The starting design was an 83-residue minibinder modelled against 4a-hydroxytetrahydrobiopterin dehydratase from Planctomycetota.

Starting binder: MKEEMDELERILSELDAQKSYSFMGIMMVKMRVSLELLRLVRIANKEEKRRLKRIYLEQKRVGEKAFKAIGGGKMYFPKLNFN

Target: MNAPHAKDLRTKQCVPCEGGVPRYTMPQVVEQLKEFPDWQVVENGSRIYRHWVFHDFCSAFSFIGTVAELAEQEQHHPDFHLTRYRHVRIELYTHAVDGLSENDFILAAKIDAAVLNE

Here is the predicted structure of the unmutated complex.
């Protein structure tokens, strides 16, 4: 119902999960994904992913580097898949809750901003 | 803060002056500069953010120039908030 907008999530900072963070329910994931039309939910509501195809290896690797920079800043690290030299899949989940948390959507918002850029 | 911004400008100036590039060399500078910019923007005042924005734009210019020189396509950068 009160899912934050992607532009607001983009300005937030991920929080450490060791002290417990709320796990999103499937209805909450569905509502939040309205702000993330290029991301899809998988693993029965426990992961989201997005896939890109870049012009070449260097562009794909540069993009992975940008995601790595954001992940390191936030201390929240996705799964990265680079296949066929220019296909990139990024999967987000929160290990501590065996599912999705706000951190996953914060990072998704920052990743999307890096692609859209300007 | 001034010292950190001076160093970033120096690093980018050195990359810009190079006559040839390696992919990993470009990526190492990009990561170092990007991480520092991400950190500094969070603690900067309004005046410092204006200079950090200029540094960020210079990172894009120099990085994209170097990337093109090695036959690379589009280079990607994190989006920073300078407001």
């Amino acid at each position: 119902m009160n899912a934050p907008h992607a532009k607001d999530l983009r300005t937030k900072q991920c929080v450490p999960c060791e002290g417990g963070v709320p796990r999103y329910t499937m209805p909450q994931v569905v509502e939040q994904l309205k702000e993330f039309p290029d991301w899809q939910v998988v693993e029965n509501g426990s992961r989201i992913y997005r896939h890109w195809v870049f012009h070449d290896f260097c562009s794909a690797f540069s993009f992975i580097g940008t995601v790595a920079e954001l992940a390191e800043q936030e201390q929240h690290h996705p799964d990265f898949h680079l296949t066929r030299y220019r296909h990139v899949r990024i999967e987000l989940y929160t290990h501590a809750v065996d599912g999705l948390s706000e951190n996953d959507f914060i990072l998704a918002a920052k990743i999307d901003a890096a692609v859209l850029n300007e | 803060m001034k010292e950190e911004m001076d160093e970033l400008e120096r690093i980018l100036s050195e990359l810009d002056a190079q006559k040839s590039y390696s992919f990993m060399g470009i990526m190492m500078v990009k990561m170092r500069v990007s991480l520092e910019l991400l950190r500094l923007v969070r603690i900067a005042n309004k005046e410092e953010k204006r200079r950090l924005k200029r540094i960020y734009l210079e990172q894009k210019r120099v990085g994209e120039k170097a990337f093109k020189a090695i036959g690379g396509g589009k280079m990607y950068f994190p989006k920073l908030n300078f407001n």

The binder's second helix, from Phe23 to Arg42, lay along a target helix spanning Phe57 to Glu74. From the binder's third helix, Phe67 reached target Cys58 and Ser62. The loop that followed ran along the same target helix, making backbone hydrogen bonds and resting side chains against its surface.

All structures and outcomes here were computed, and none was measured in a laboratory. Each candidate was made by editing the best binder so far, called the template, and was compared with it.

## Candidate 1: Gln59Phe + Lys79Val

In terms of predicted binding, Gln59Phe + Lys79Val was an improvement, and it became the template. Binder position 59, in the third helix, had no consistent target contact before or after. In the loop, valine kept the packing against target Ala113 and removed a positive charge near target Arg10. Relief of that repulsion may have helped, but neither edit was tested alone.

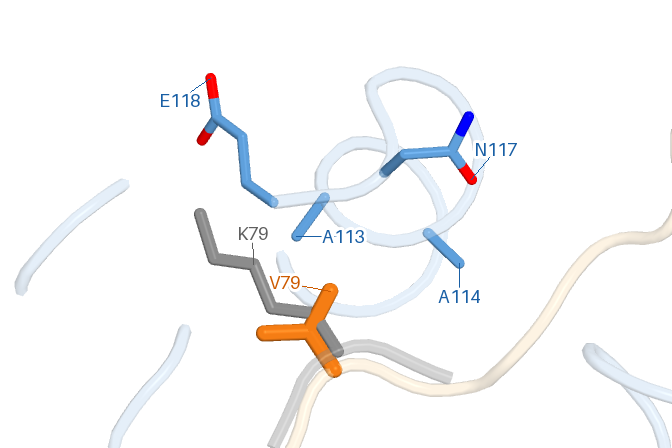
Lys79Val, with the old side chain in gray, the new one in orange, and target Ala113, Ala114, Asn117 and Glu118 in blue. The close-ups each come from a single predicted structure, whose polar contacts are dashed; the description keeps to bonds found in a majority of the models.

## Candidate 2: Pro78Gln

With Pro78Gln, predicted affinity fell far below the template's. The loop proline had rested against target Thr66 and Leu70, and the candidate could not be placed reliably on the target. Proline's ring offers a nonpolar surface and restrains the backbone, and flexible, polar glutamine probably did neither job.

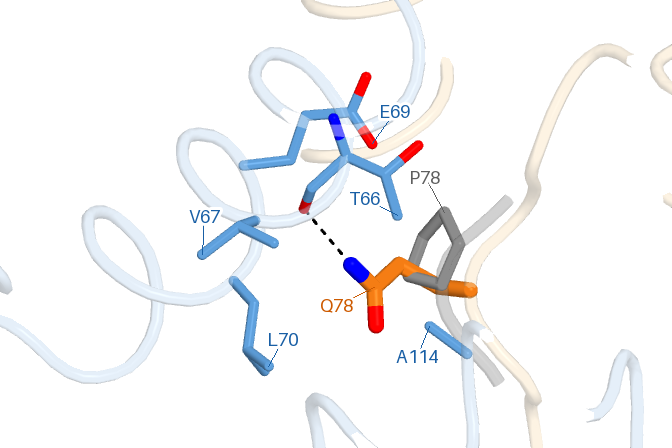
Pro78Gln beside target Thr66, Val67 and Leu70.

## Candidate 3: Leu35Glu + Lys74Thr

For modelled binding, Leu35Glu + Lys74Thr was harmful. Leu35, in the second helix, had packed against target Glu69 and Glu72, whereas glutamate found no lasting contact. Loop position 74 kept its backbone hydrogen bond to target Ser59, but binder Met31 lost target Glu69 and binder Phe67 lost target Ser62. Repulsion between glutamates was a plausible cause, although the edits were not separated.

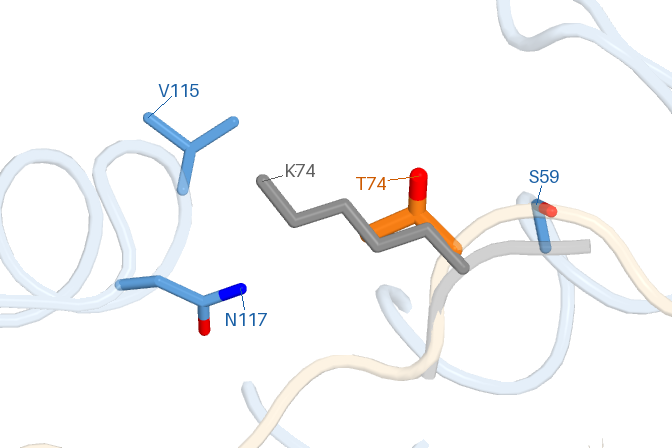
Lys74Thr with target Ser59, Val115 and Asn117.

## Candidate 4: Met31Asn + Gly73Lys

Met31Asn + Gly73Lys was expected to leave binding about as it was, so the template stayed. In the second helix, the shorter asparagine only grazed target Glu69, where methionine had packed. In the loop, lysine lay against target His55 and Asp56, whereas glycine had brushed Asp56 and Ser59. A loss and a gain may have cancelled, or neither mattered much.

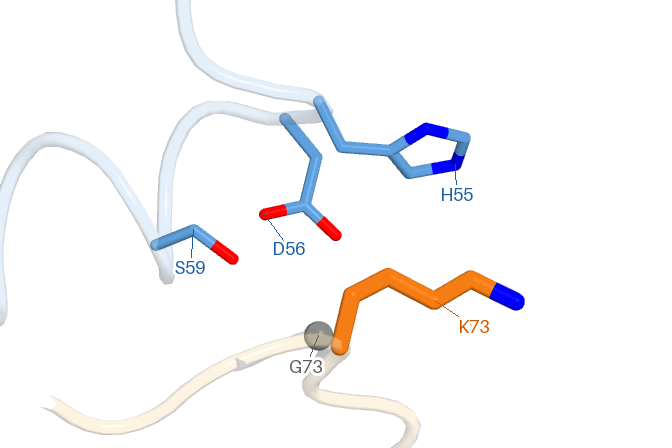
Gly73Lys near target His55, Asp56 and Ser59.

## Candidate 5: Lys30Ile

Given Lys30Ile, the expected binding was greatly diminished. From the second helix, Lys30 had formed a hydrogen bond to target Thr66 and a salt bridge with target Glu69. Isoleucine's side chain can form neither, which probably explained why no dependable binding arrangement emerged.

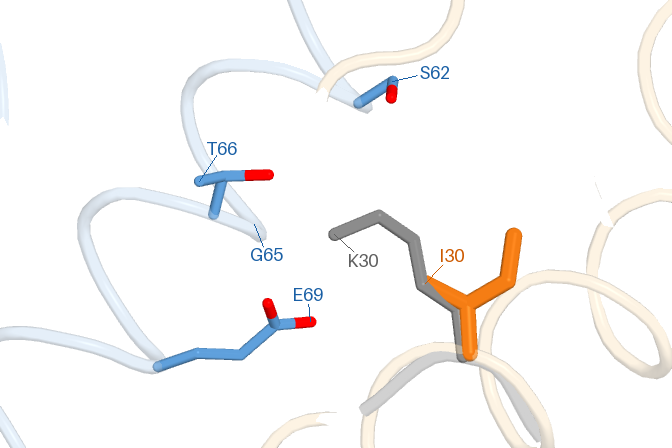
Lys30Ile, laid onto the template's pose, with target Ser62, Gly65, Thr66 and Glu69.

## Candidate 6: Phe23Val

In computed binding, Phe23Val was a large step backward. The phenylalanine, in the second helix, had covered target Cys58 and Phe61, but valine scarcely reached Cys58. Although hydrophobic, valine was probably too short, and its branching next to the backbone also suits helices poorly.

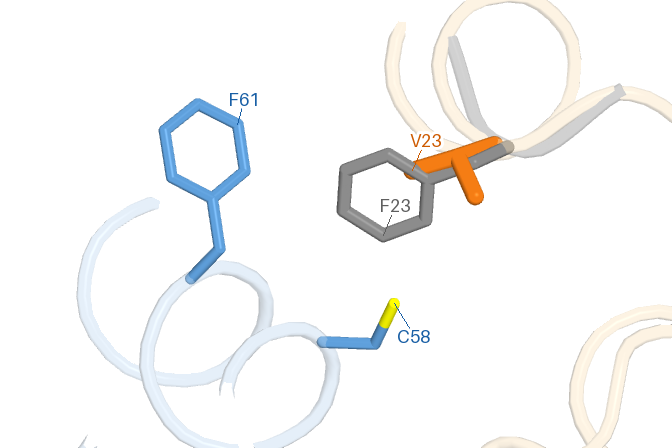
Phe23Val facing target Cys58 and Phe61.

## Candidate 7: Phe23Leu

With Phe23Leu, predicted affinity improved, and the edit joined the template. Leucine kept the contact with target Cys58 and traded target Phe61 for Phe57. Binder Phe77 also regained a backbone hydrogen bond to target Thr66 seen in the starting design. Longer than valine and smaller than phenylalanine, leucine seemed to fit this nonpolar patch better than either.

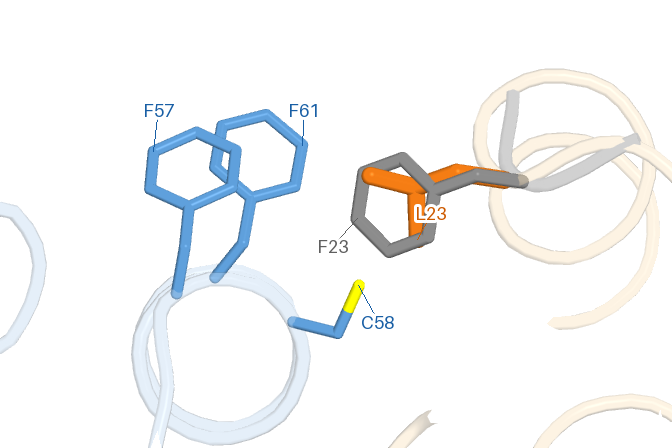
Phe23Leu among target Phe57, Cys58 and Phe61.

## Candidate 8: Met75Ile

For predicted binding, Met75Ile was inconsequential, and it was not kept. The loop methionine had only skimmed target Ser62, and isoleucine touched target Ser62 and Asn117 just as lightly. With so little contact, exchanging nonpolar side chains probably had little to change.

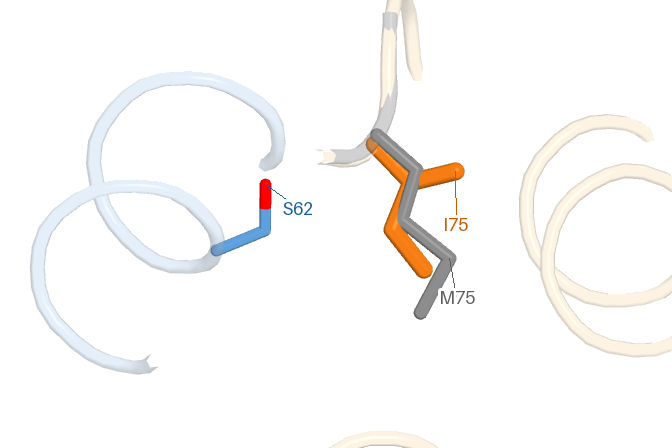
Met75Ile next to target Ser62.

## Candidate 9: Lys19Glu

Lys19Glu was expected to leave binding much the same, and the template stood. Neither residue at this loop position held a contact with the target, so the reversed charge apparently had no close partner to attract or repel.

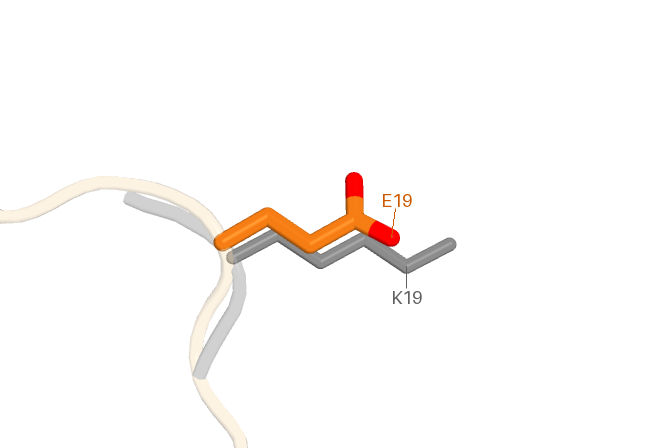
Lys19Glu, with no target residue near enough to draw.

## Candidate 10: Arg42Leu

Given Arg42Leu, modelled binding was essentially unaltered, and arginine stayed. From the second helix, it had packed against target Gln13 and Gln73 and formed a salt bridge with target Glu74, while lying near the like-charged target Lys110. Leucine kept only the Gln13 contact. Removing the repulsion may have offset the lost attraction, so a salt bridge is best judged with its neighbours.

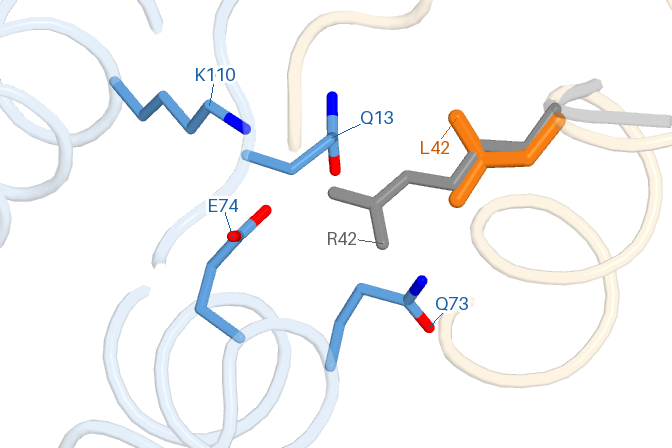
Arg42Leu with target Gln13, Gln73, Glu74 and Lys110.

## Candidate 11: Met27Ser

In terms of predicted binding, Met27Ser was a major setback. Methionine had extended from the second helix onto target Phe61 and Ser62, while serine hardly met Phe61. Binder Phe77 also lost its hydrogen bond to target Thr66. New contacts elsewhere, including a salt bridge from binder Lys74 to target Glu118, apparently could not replace the missing nonpolar bulk.

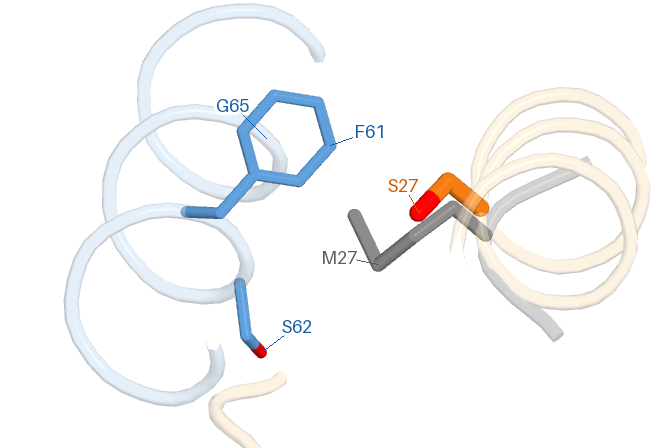
Met27Ser opposite target Phe61, Ser62 and Gly65.

## Candidate 12: Ser34Lys

With Ser34Lys, computed affinity dropped sharply. This second-helix serine had sat against target Glu69 and hydrogen-bonded to it, and with lysine no convincing complex was predicted. A positive charge beside glutamate might look attractive, but the long side chain probably lacked room, and binder Lys30 already paired with that glutamate.

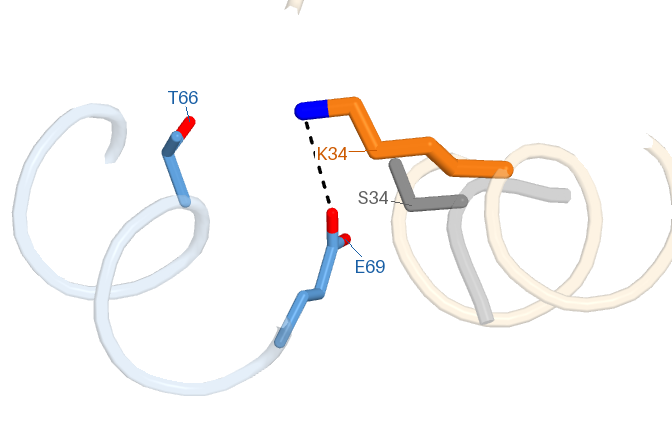
Ser34Lys beside target Thr66 and Glu69.

## Candidate 13: Met27Leu

For modelled binding, Met27Leu was detrimental. Leucine still packed against target Phe61 and Ser62, and binder Met31 gained target Ala68. However, binder Leu23 lost target Phe57, binder Leu38 lost target Glu69, and binder Tyr76 lost its backbone hydrogen bond to Ser62. The branched side chain may have preserved local packing while shifting the wider interface.

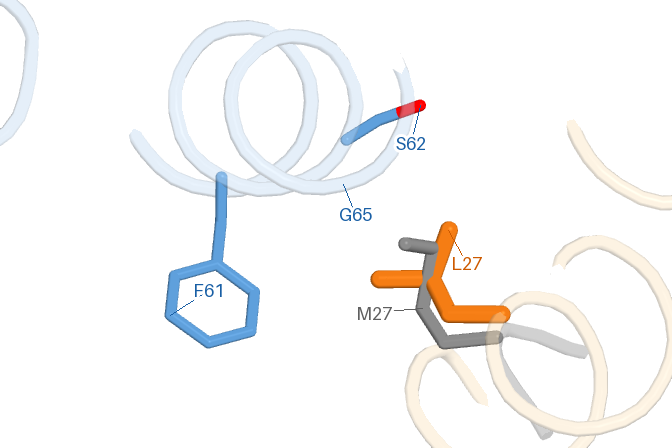
Met27Leu with target Phe61, Ser62 and Gly65.

## Candidate 14: Gly72Leu

Gly72Leu was expected to weaken binding greatly. The loop glycine had lightly touched target Asp56 and Cys58. Leucine packed against Cys58, but binder Phe67 lost its own contact there, and binder Leu23 and Leu38 lost target Phe57 and Glu69, respectively. So large a side chain probably crowded its neighbours out of place.

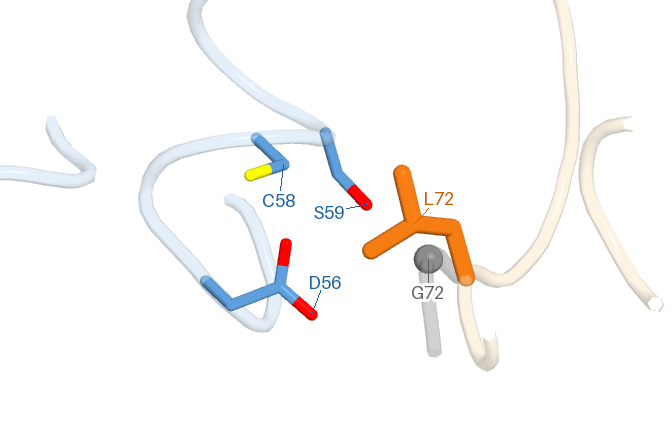
Gly72Leu near target Asp56, Cys58 and Ser59.

## Candidate 15: Gly73Ala + Tyr76Leu

Given Gly73Ala + Tyr76Leu, predicted binding was much weaker. Alanine met target His55, and the backbone hydrogen bond at position 73 moved from target Asp56 to Ser59. At position 76, leucine kept target Phe63 and Val115 and added Glu118, but lost Phe54 and the backbone bond to Ser62. Binder Lys74 and Phe77 also lost their backbone bonds to the target. The loop seemed to have settled differently, and either edit could have been responsible.

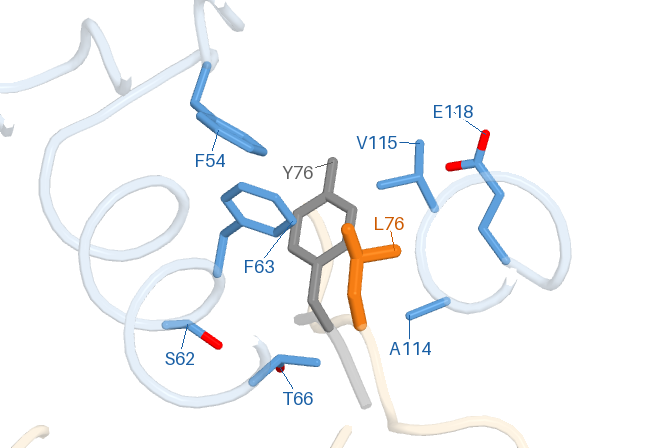
Tyr76Leu among target Phe54, Ser62, Phe63, Thr66 and Val115.

## Candidate 16: Gly72Ala

In computed binding, Gly72Ala was a step forward, and it entered the template. Alanine turned glycine's faint touch on target Cys58 into packing. Binder Phe67 lost a contact with target Ser59 but stayed on Cys58, as it had not with leucine at position 72. A methyl group appeared to fill the available space without overfilling it.

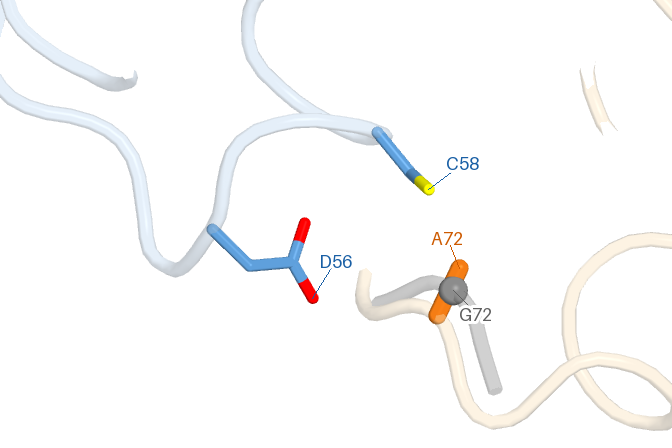
Gly72Ala beside target Asp56 and Cys58.

## Candidate 17: Phe67Trp

With Phe67Trp, predicted affinity was far lower than the template's. Tryptophan kept this third-helix position against target Cys58 and Ser62, and binder Tyr76 gained packing on Ser62. Yet binder Leu23 and Met24 lost target Phe57 and Phe61, respectively, and binder Phe77 lost its hydrogen bond to target Thr66. The larger ring system may have wedged the surrounding interface apart.

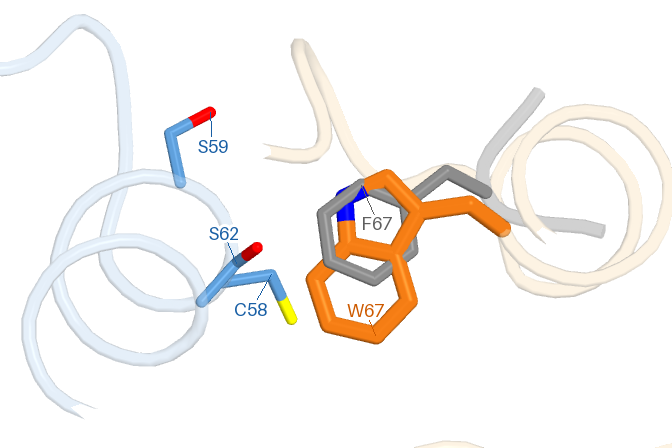
Phe67Trp facing target Cys58, Ser59 and Ser62.

## Candidate 18: Met27Gln

For predicted binding, Met27Gln was harmful. Glutamine reached target Phe61 and Ser62 as methionine had, but binder Phe77 lost its backbone bond to target Thr66. Its similar length may explain why it cost less than serine, while its polar amide probably suited the aromatic surface less well than methionine's thioether.

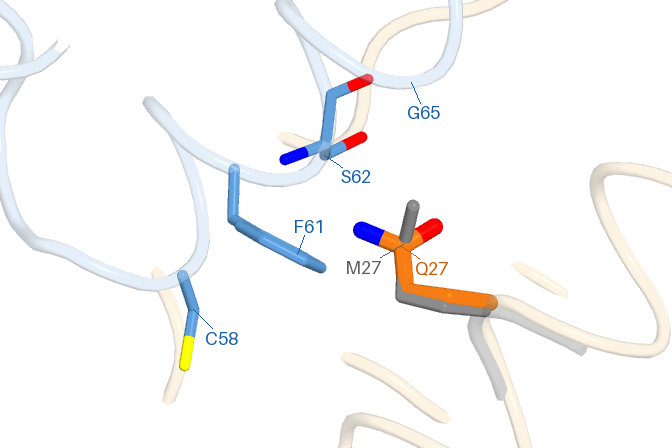
Met27Gln with target Cys58, Phe61, Ser62 and Gly65.

## The resulting design

The best design was candidate 16, carrying Phe23Leu + Gln59Phe + Gly72Ala + Lys79Val. Its predicted binding was far better than the starting design's, and its interface was modelled with confidence.

Final binder: MKEEMDELERILSELDAQKSYSLMGIMMVKMRVSLELLRLVRIANKEEKRRLKRIYLEFKRVGEKAFKAIGAGKMYFPVLNFN

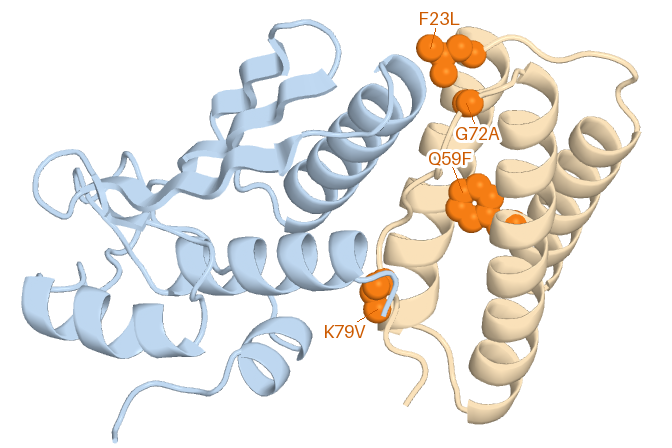
The final complex, with the target in pale blue, the binder in pale orange, and side chains that differ from the start as orange spheres.

## What the predictions favored

Around target Phe57, Cys58, Phe61 and Ser62, the predictions favored nonpolar binder side chains of closely matched size: leucine at 23, methionine at 27, phenylalanine at 67 and alanine at 72. They disfavored short side chains at 23 and 27, branching or polarity at 27, and extra bulk at 67 and 72.

At target Thr66 and Glu69, they favored polar partners, with lysine at binder position 30 and a small hydrogen-bonding serine at 34. In the binder's loop, they favored Pro78 and intact backbone hydrogen bonds to the target. Paired edits gave less certain support for keeping Tyr76, using uncharged valine at 79 and avoiding an acidic residue at 35.

Binder positions 19, 42 and 75 each tolerated the one replacement tried. At the central positions, the predictions favored small adjustments of fit and penalized side chains that kept their own contacts while disturbing several others.